The target was a tRNA/rRNA methyltransferase SpoU type domain-containing protein.

Target sequence: MKLSFVLVSPARAANVGAAARAIKTQGFSELIVVNSQAHREEEAAWVACGAEDILANIREVASLEELREEFELMVATTARERGSPRHYLSPAELGEQLSHQQEQVKRTAIVFGCEASGLSNADLSICDLLSYVPGGLRPFQRKVQREPTALYL

Starting nanobody, numbered sequentially along the chain: QVQLVETGGGLVQAGGSLRLSCAASGRTFRRLAMAWFRQAPGTEREFVALINVLNSTNYADSVKGRFVISRDNDKNMAYLQMNSLKSEDTAIYYCGALKFGSGGGPVGADDIDYWGQGTQVTVSS

The two are predicted to dock like this:
Amino acid sequence: MKLSFVLVSPARAANVGAAARAIKTQGFSELIVVNSQAHREEEAAWVACGAEDILANIREVASLEELREEFELMVATTARERGSPRHYLSPAELGEQLSHQQEQVKRTAIVFGCEASGLSNADLSICDLLSYVPGGLRPFQRKVQREPTALYL
Amino acid sequence: QVQLVETGGGLVQAGGSLRLSCAASGRTFRRLAMAWFRQAPGTEREFVALINVLNSTNYADSVKGRFVISRDNDKNMAYLQMNSLKSEDTAIYYCGALKFGSGGGPVGADDIDYWGQGTQVTVSS
Repeated sequence: MKLSFVLVSPARAANVGAAARAIKTQGFSELIVVNSQAHREEEAAWVACGAEDILANIREVASLEELREEFELMVATTARERGSPRHYLSPAELGEQLSHQQEQVKRTAIVFGCEASGLSNADLSICDLLSYVPGGLRPFQRKVQREPTALYL
Repeated sequence: QVQLVETGGGLVQAGGSLRLSCAASGRTFRRLAMAWFRQAPGTEREFVALINVLNSTNYADSVKGRFVISRDNDKNMAYLQMNSLKSEDTAIYYCGALKFGSGGGPVGADDIDYWGQGTQVTVSS
């Protein structure tokens, strides 16, 4: 089973660079940006430090909907609990559940929203599951250096 | 649009078994969490079982160990195997589906996006 990471409308080059470093540290390599070119700024490369190959290979797409048929599973992340009574998965719970589905689910996308507002309701409606990740992209910047399970990354 | 049709209800003696089936229309079945609820006269619909898109399951305490939920994505079917039936299990059983967001924990009736019409299960003593 293959994980790809998707940043929707990232505004800050530093956050894209941090994401690239984070996924490489966890042994992943595929990063996709939606509706943004922030990864082309020099600061992304400075922050990526050792993950420049991931930045160089970033796929750019115009909308999250363009990815819908490429992945059997799309998991939206949220930095805050929404007012839904539905159960959210922690990154650890998601990883455990995915480990039981390796034959059915070949490609999974983990989808992060922009720094200020997260994922729109339209983007959420495209996804299949929600995962609760406190701090959104901020755990990438602080925790990924030493906390491989903090985000399931 | 998703339509759900339950089959397999009927009359069964206490201690017996019954298997309910839920046929779903549409090509999005694999992206649905599937649930069973039941309603006895004079009560609200109560949660029975759920299976999410990753096959994680959850059961109400009253049925745990006796009922088994399953799904077959190739046939667009969800199932509820009911064993060791008791008179307290007598109810209309409803199949429900959720479009996204279920991690496999318990859900309420308000979380269900699509409902079937229900099938009667009657357990005689």

All structures and outcomes here were computed predictions, and none was checked by experiment.

In round 1, V53->Q in CDR2 was predicted to be binding-neutral. Valine rested against target L129, and glutamine kept that contact while hydrogen bonding to the backbone of target D128. Binder S56 also gained a bond to target Q97. The new bonds may only have repaid the cost of taking polar groups out of water. The starting design remained the current lead.

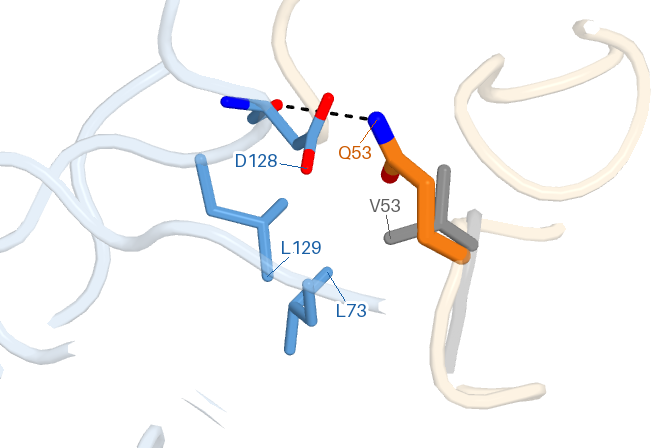
V53->Q beside target L73, D128 and L129, with the old side chain gray, the new one orange and target residues blue. Only one of the repeated predictions is pictured each time, with dashes for its possible hydrogen bonds; the text counts only contacts that most of the models share.

In round 2, the S56->A variant probably bound more strongly, according to the model. Both side chains lay against Q97 in a target helix, so this CDR2 position apparently needed no hydroxyl. In CDR1, R31 gained a hydrogen bond to the backbone of target S125, while R30 came near the like-charged target R68. These shifts offered no clear explanation. The variant became the current lead.

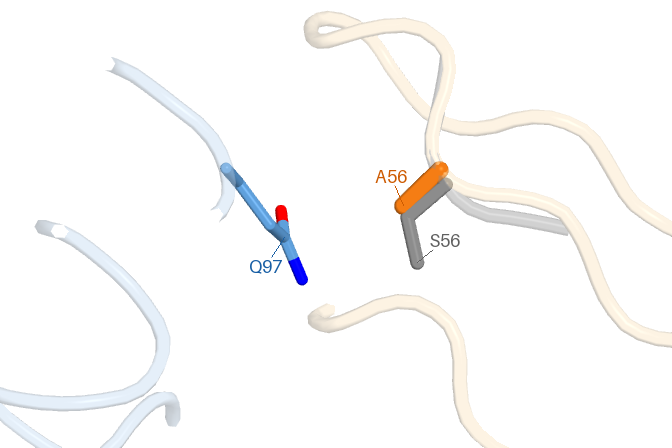
S56->A beside target Q97.

Round 3 combined R31->I in CDR1 with L98->F and D113->E in CDR3. The predicted hold on the target was far looser. R31 had formed a salt bridge with target D128 and hydrogen bonds to the backbone of S125 and I126, none of which an isoleucine side chain could supply. Binder L98 and D113 had lacked stable contacts. The variant could not be placed reliably, and no single substitution could be blamed.

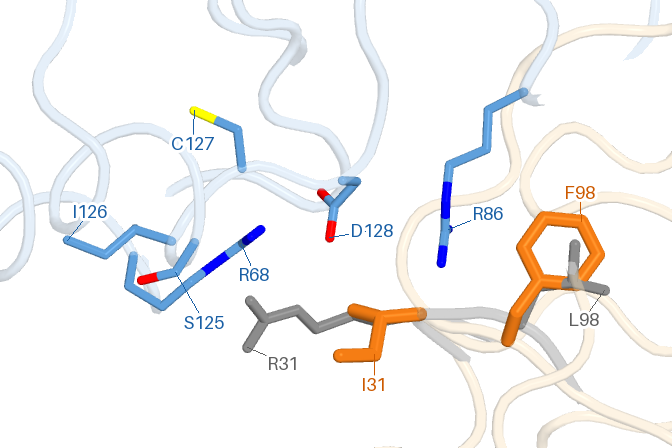
R31->I and L98->F laid onto the earlier design's pose, near target R68, R86 and S125 to D128.

For this binder, G104->Y in round 4 was predicted to hinder binding severely. The CDR3 glycine had no lasting contact with the target, and the tyrosine variant found no convincing binding arrangement. Perhaps the loop, with the neighbouring residues it then had, relied on glycine's flexibility or small size.

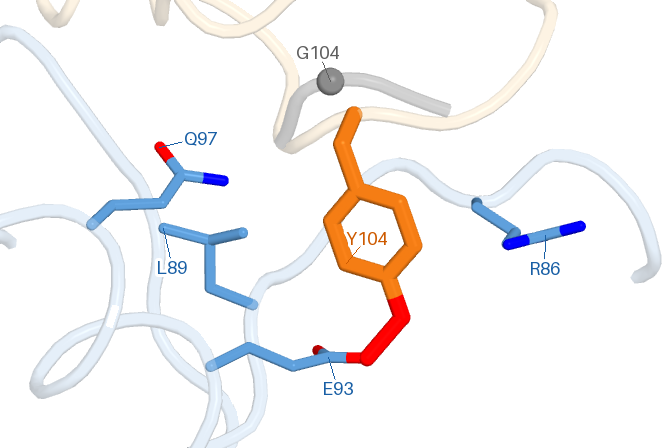
G104->Y near target R86, L89, E93 and Q97.

Given R31->P, N55->P and D111->E in round 5, the model expected greatly diminished binding. Proline removed the side chain that had paired with target D128, whereas binder N55 and D111 had only grazed target Q101 and R86, respectively. Prolines could also have distorted CDR1 and CDR2, but no dependable complex emerged and the causes stayed entangled.

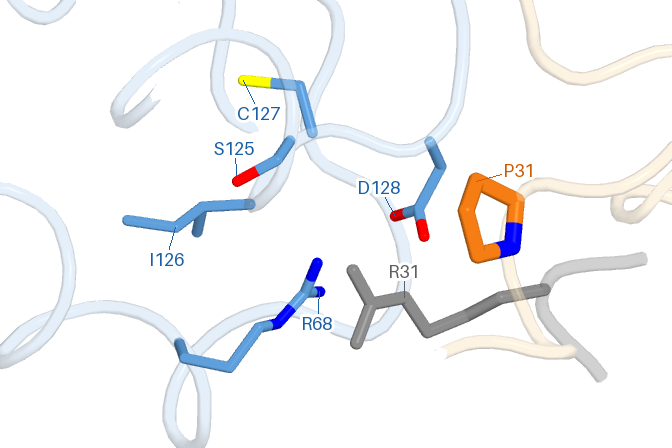
R31->P near target R68 and S125 to D128.

Round 6 brought K99->R, G104->Y and G105->H together in CDR3: a better predicted binder, and the new current lead. None of the old residues had engaged the target consistently. Now R99 hydrogen bonded to the backbone of target L124 and leaned on S125, while H105 met target P85 and R86. Y104 lay across target L89, E93 and Q97, hydrogen bonding to E96 and the E93 backbone. Binder S102 also reached target L89 and replaced binder G103 in bonding to Q97, while R31 lost its bond to target S125.

The tyrosine that had been so damaging alone was thus accommodated in company. One or both partners presumably helped seat the loop, though the credit belonged to the set.

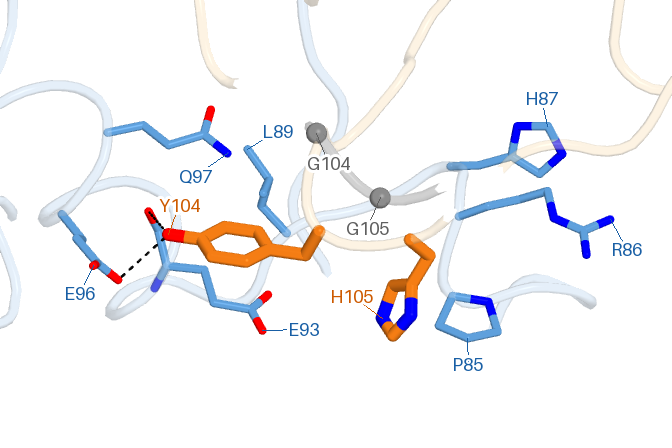
G104->Y and G105->H among target P85 to H87, L89, E93, E96 and Q97.

In round 7, G101->A was a predicted gain for binding and was carried into the current lead. Glycine had skimmed target R86 and L129, and alanine added only a light touch on H87. Next door, however, the backbone of binder F100 gained a hydrogen bond to target H87, while Y104 lost its bond to the target E93 backbone. Alanine's more restricted backbone may have steadied CDR3 in a useful shape.

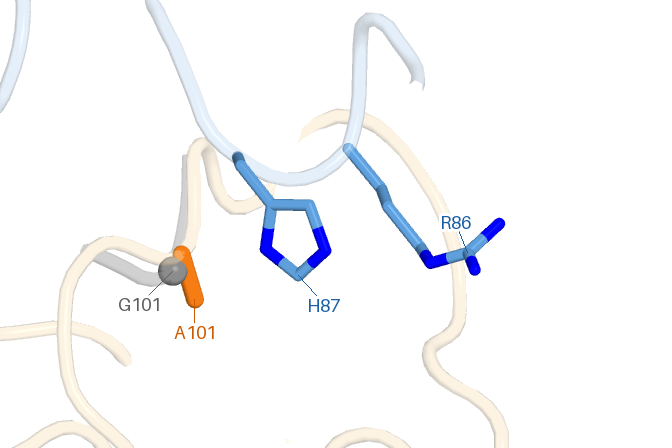
G101->A beside target R86 and H87.

The round 8 variant, with L54->P, F100->Y and Y104->H, was predicted to bind far less strongly. In CDR2, L54 had nestled among target L73, Q97, L98, Q101 and L129, and proline no longer reached Q97 or L98. Y100 traded some packing for hydrogen bonds to the backbone of target L124 and S125, while R99 lost its bond to L124. H104 bonded to target Q97 instead of E96. Poorer filling of the leucine-rich patch was a plausible cause, though not an isolated one.

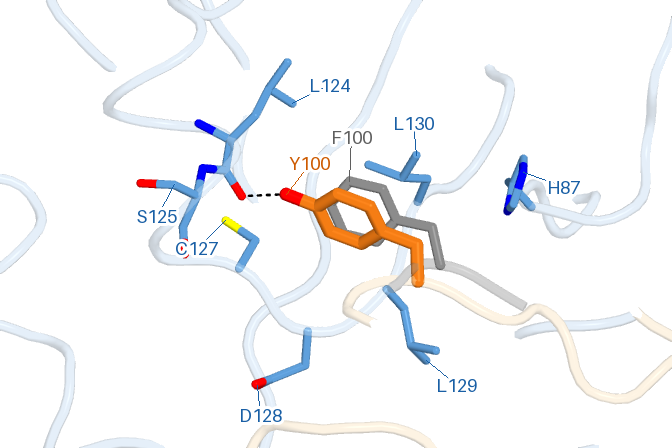
F100->Y among target H87, L124, S125 and C127 to L130.

The substitution in round 9 was D111->R, and the modelled hold became looser. In the current lead, this CDR3 aspartate formed a salt bridge with target R86 and a hydrogen bond with H87. Arginine kept the H87 contacts but lost R86, as might be expected of two positive charges. The backbone bonds from binder F100 to target H87 and from binder S102 to target R86 also vanished, suggesting that the salt bridge had helped position the loop.

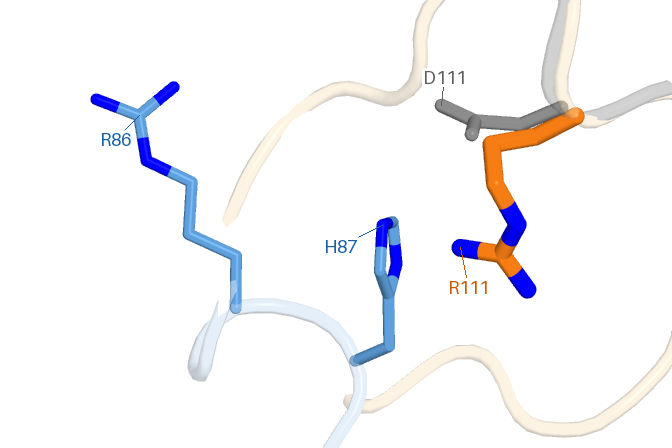
D111->R beside target R86 and H87.

In round 10, R30->W hindered this binder's predicted binding. Tryptophan replaced a like-charge encounter with target R68 by packing against it, but gave up arginine's hydrogen bond to the backbone of target E72. That polar link from CDR1 may have been worth more than the relief from repulsion.

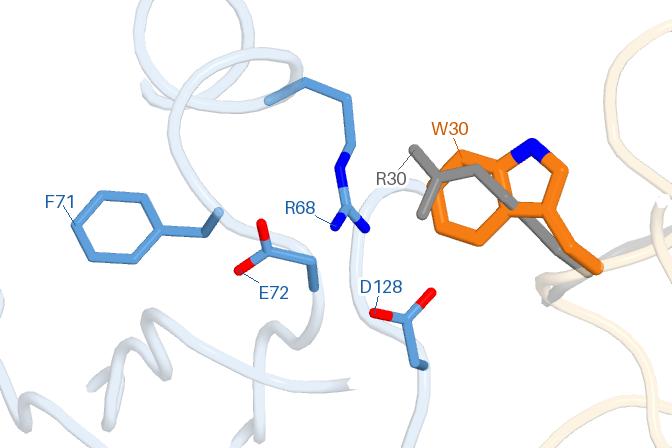
R30->W near target R68, F71, E72 and D128.

With L54->K in round 11, the model expected sharply diminished binding. Leucine had sat against target L73, L98 and L129, whereas the lysine variant had no trustworthy placement. Burying a charge among those hydrophobic side chains was probably too costly.

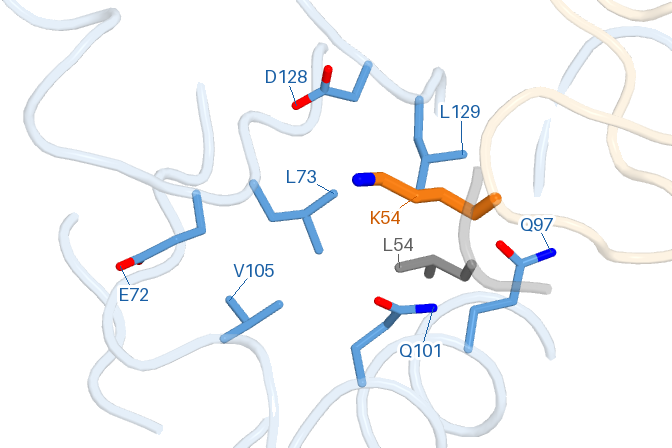
L54->K near target L73, Q97, Q101 and L129.

Round 12 tried Y104->M: no real change in predicted binding. Methionine kept contact with target E93 but lost the packing on L89 and Q97 and the hydrogen bond to E96. Tyrosine's extensive contacts therefore seemed less important than they looked. The current lead kept Y104.

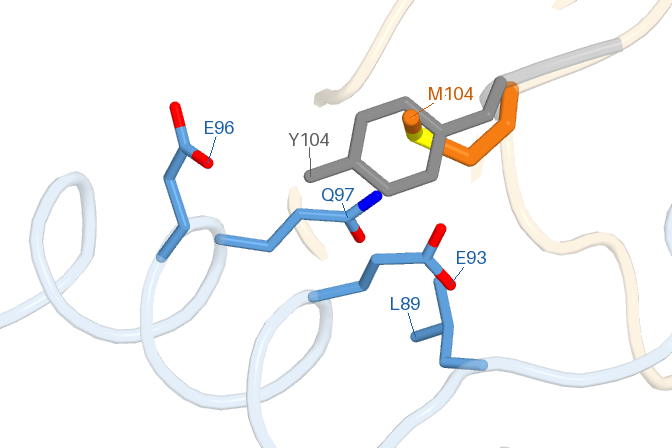
Y104->M near target L89, E93, E96 and Q97.

In round 13, R99->M, F100->N and Y104->F together were a predicted loss for binding. Methionine could not reproduce arginine's hydrogen bonds to the backbone of target L124, S125 and C127. N100 bonded to the backbone of target C127 and D128, but of phenylalanine's broad packing it retained only L130. F104 lacked the hydroxyl that had reached target E96, and CDR3 packing around target R86 thinned. New hydrogen bonds from binder R31 and S102 apparently did not offset these combined losses.

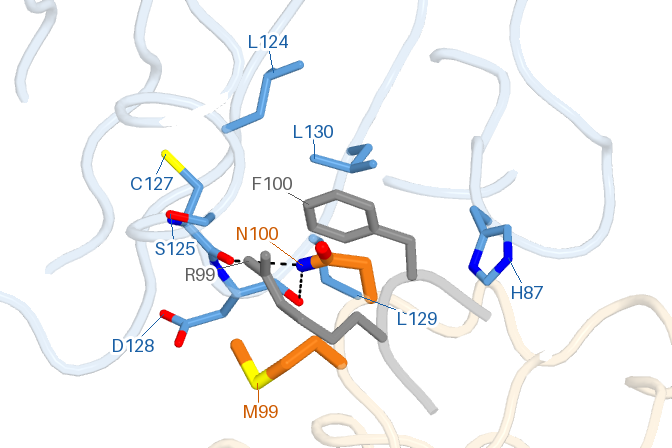
F100->N and R99->M among target H87, L124, S125 and C127 to L130.

The round 14 variant, with R99->K, Y104->R and H105->Y, probably bound about as strongly in the model. Lysine still bonded to the backbone of target S125 and C127, R104 formed a salt bridge with target E93, and Y105 covered target P85 and R86 as histidine had. Each replacement seemed to offer comparable chemistry, and since lysine was the original residue at 99, arginine was evidently not essential there. The current lead stood.

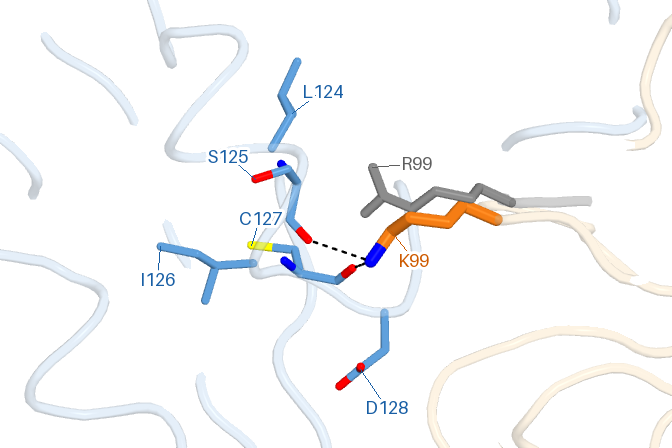
R99->K beside target L124 to D128.

Round 15 introduced R99->D, and the computed hold was much looser. Arginine had donated hydrogen bonds to the backbone at L124, S125 and C127, around the end of a target helix. Aspartate, short and negative, would be expected to repel those carbonyl oxygens, although no reliable complex was available to confirm this.

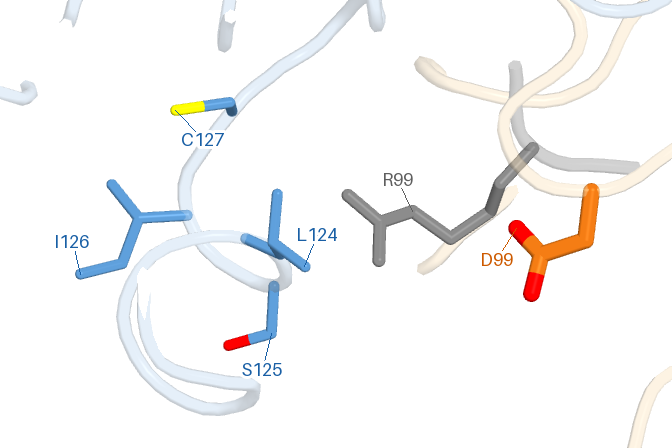
R99->D beside target L124 to C127.

For this binder, F100->Y in round 16 was modelled as binding-neutral and was not kept. Tyrosine preserved the backbone bond to target H87 and the packing on D128, L129 and L130. It gained a hydrogen bond to the target L124 backbone as R99 lost its own, possibly an even exchange. This tolerance suggested that the damage in round 8 came from the other substitutions or from the combination.

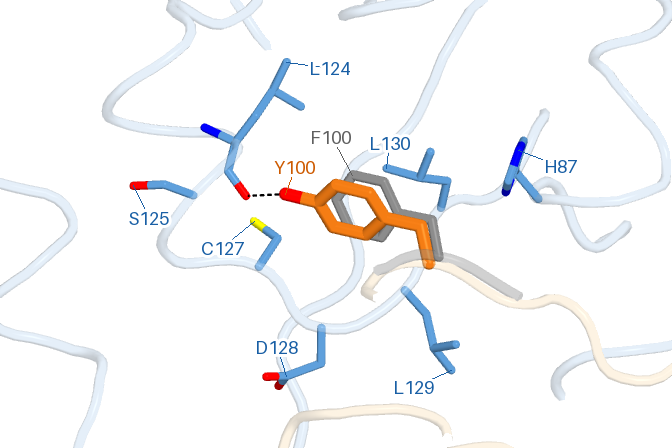
F100->Y near target H87, L124, S125 and C127 to L130.

The best design overall came from round 7 and carried S56->A, K99->R, G101->A, G104->Y and G105->H. It was predicted to bind far better than the starting nanobody, with moderate confidence in the modelled interface.

Final sequence: QVQLVETGGGLVQAGGSLRLSCAASGRTFRRLAMAWFRQAPGTEREFVALINVLNATNYADSVKGRFVISRDNDKNMAYLQMNSLKSEDTAIYYCGALRFASGYHPVGADDIDYWGQGTQVTVSS

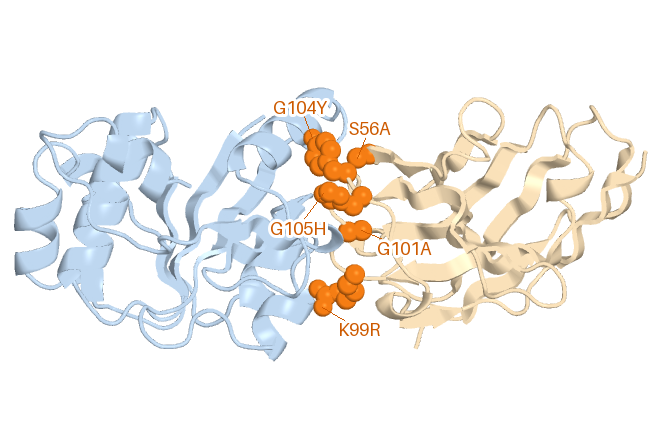
The final complex, with the target pale blue, the binder pale orange and side chains that differ from the start as orange spheres.

Overall, the predictions favored a binder with leucine at 54 against target L73, L98 and L129, and an aromatic ring at 100 against the target's L129 and L130 strand. They favored a long, positive hydrogen bond donor at 99 for the target backbone around S125, and aspartate at 111 opposite target R86. Alanine was preferred to serine at binder 56 and to glycine at 101. Histidine or tyrosine served at 105, and 104 accepted tyrosine, methionine or arginine in the remodelled CDR3. Arginine was worth keeping at 30 and probably at 31, which was only ever replaced alongside other residues.

The predictions argued against a charge at binder 54, charge reversals at 99 or 111, tryptophan at 30, the combinations that put proline into CDR1 or CDR2, and tyrosine at 104 without accompanying CDR3 substitutions.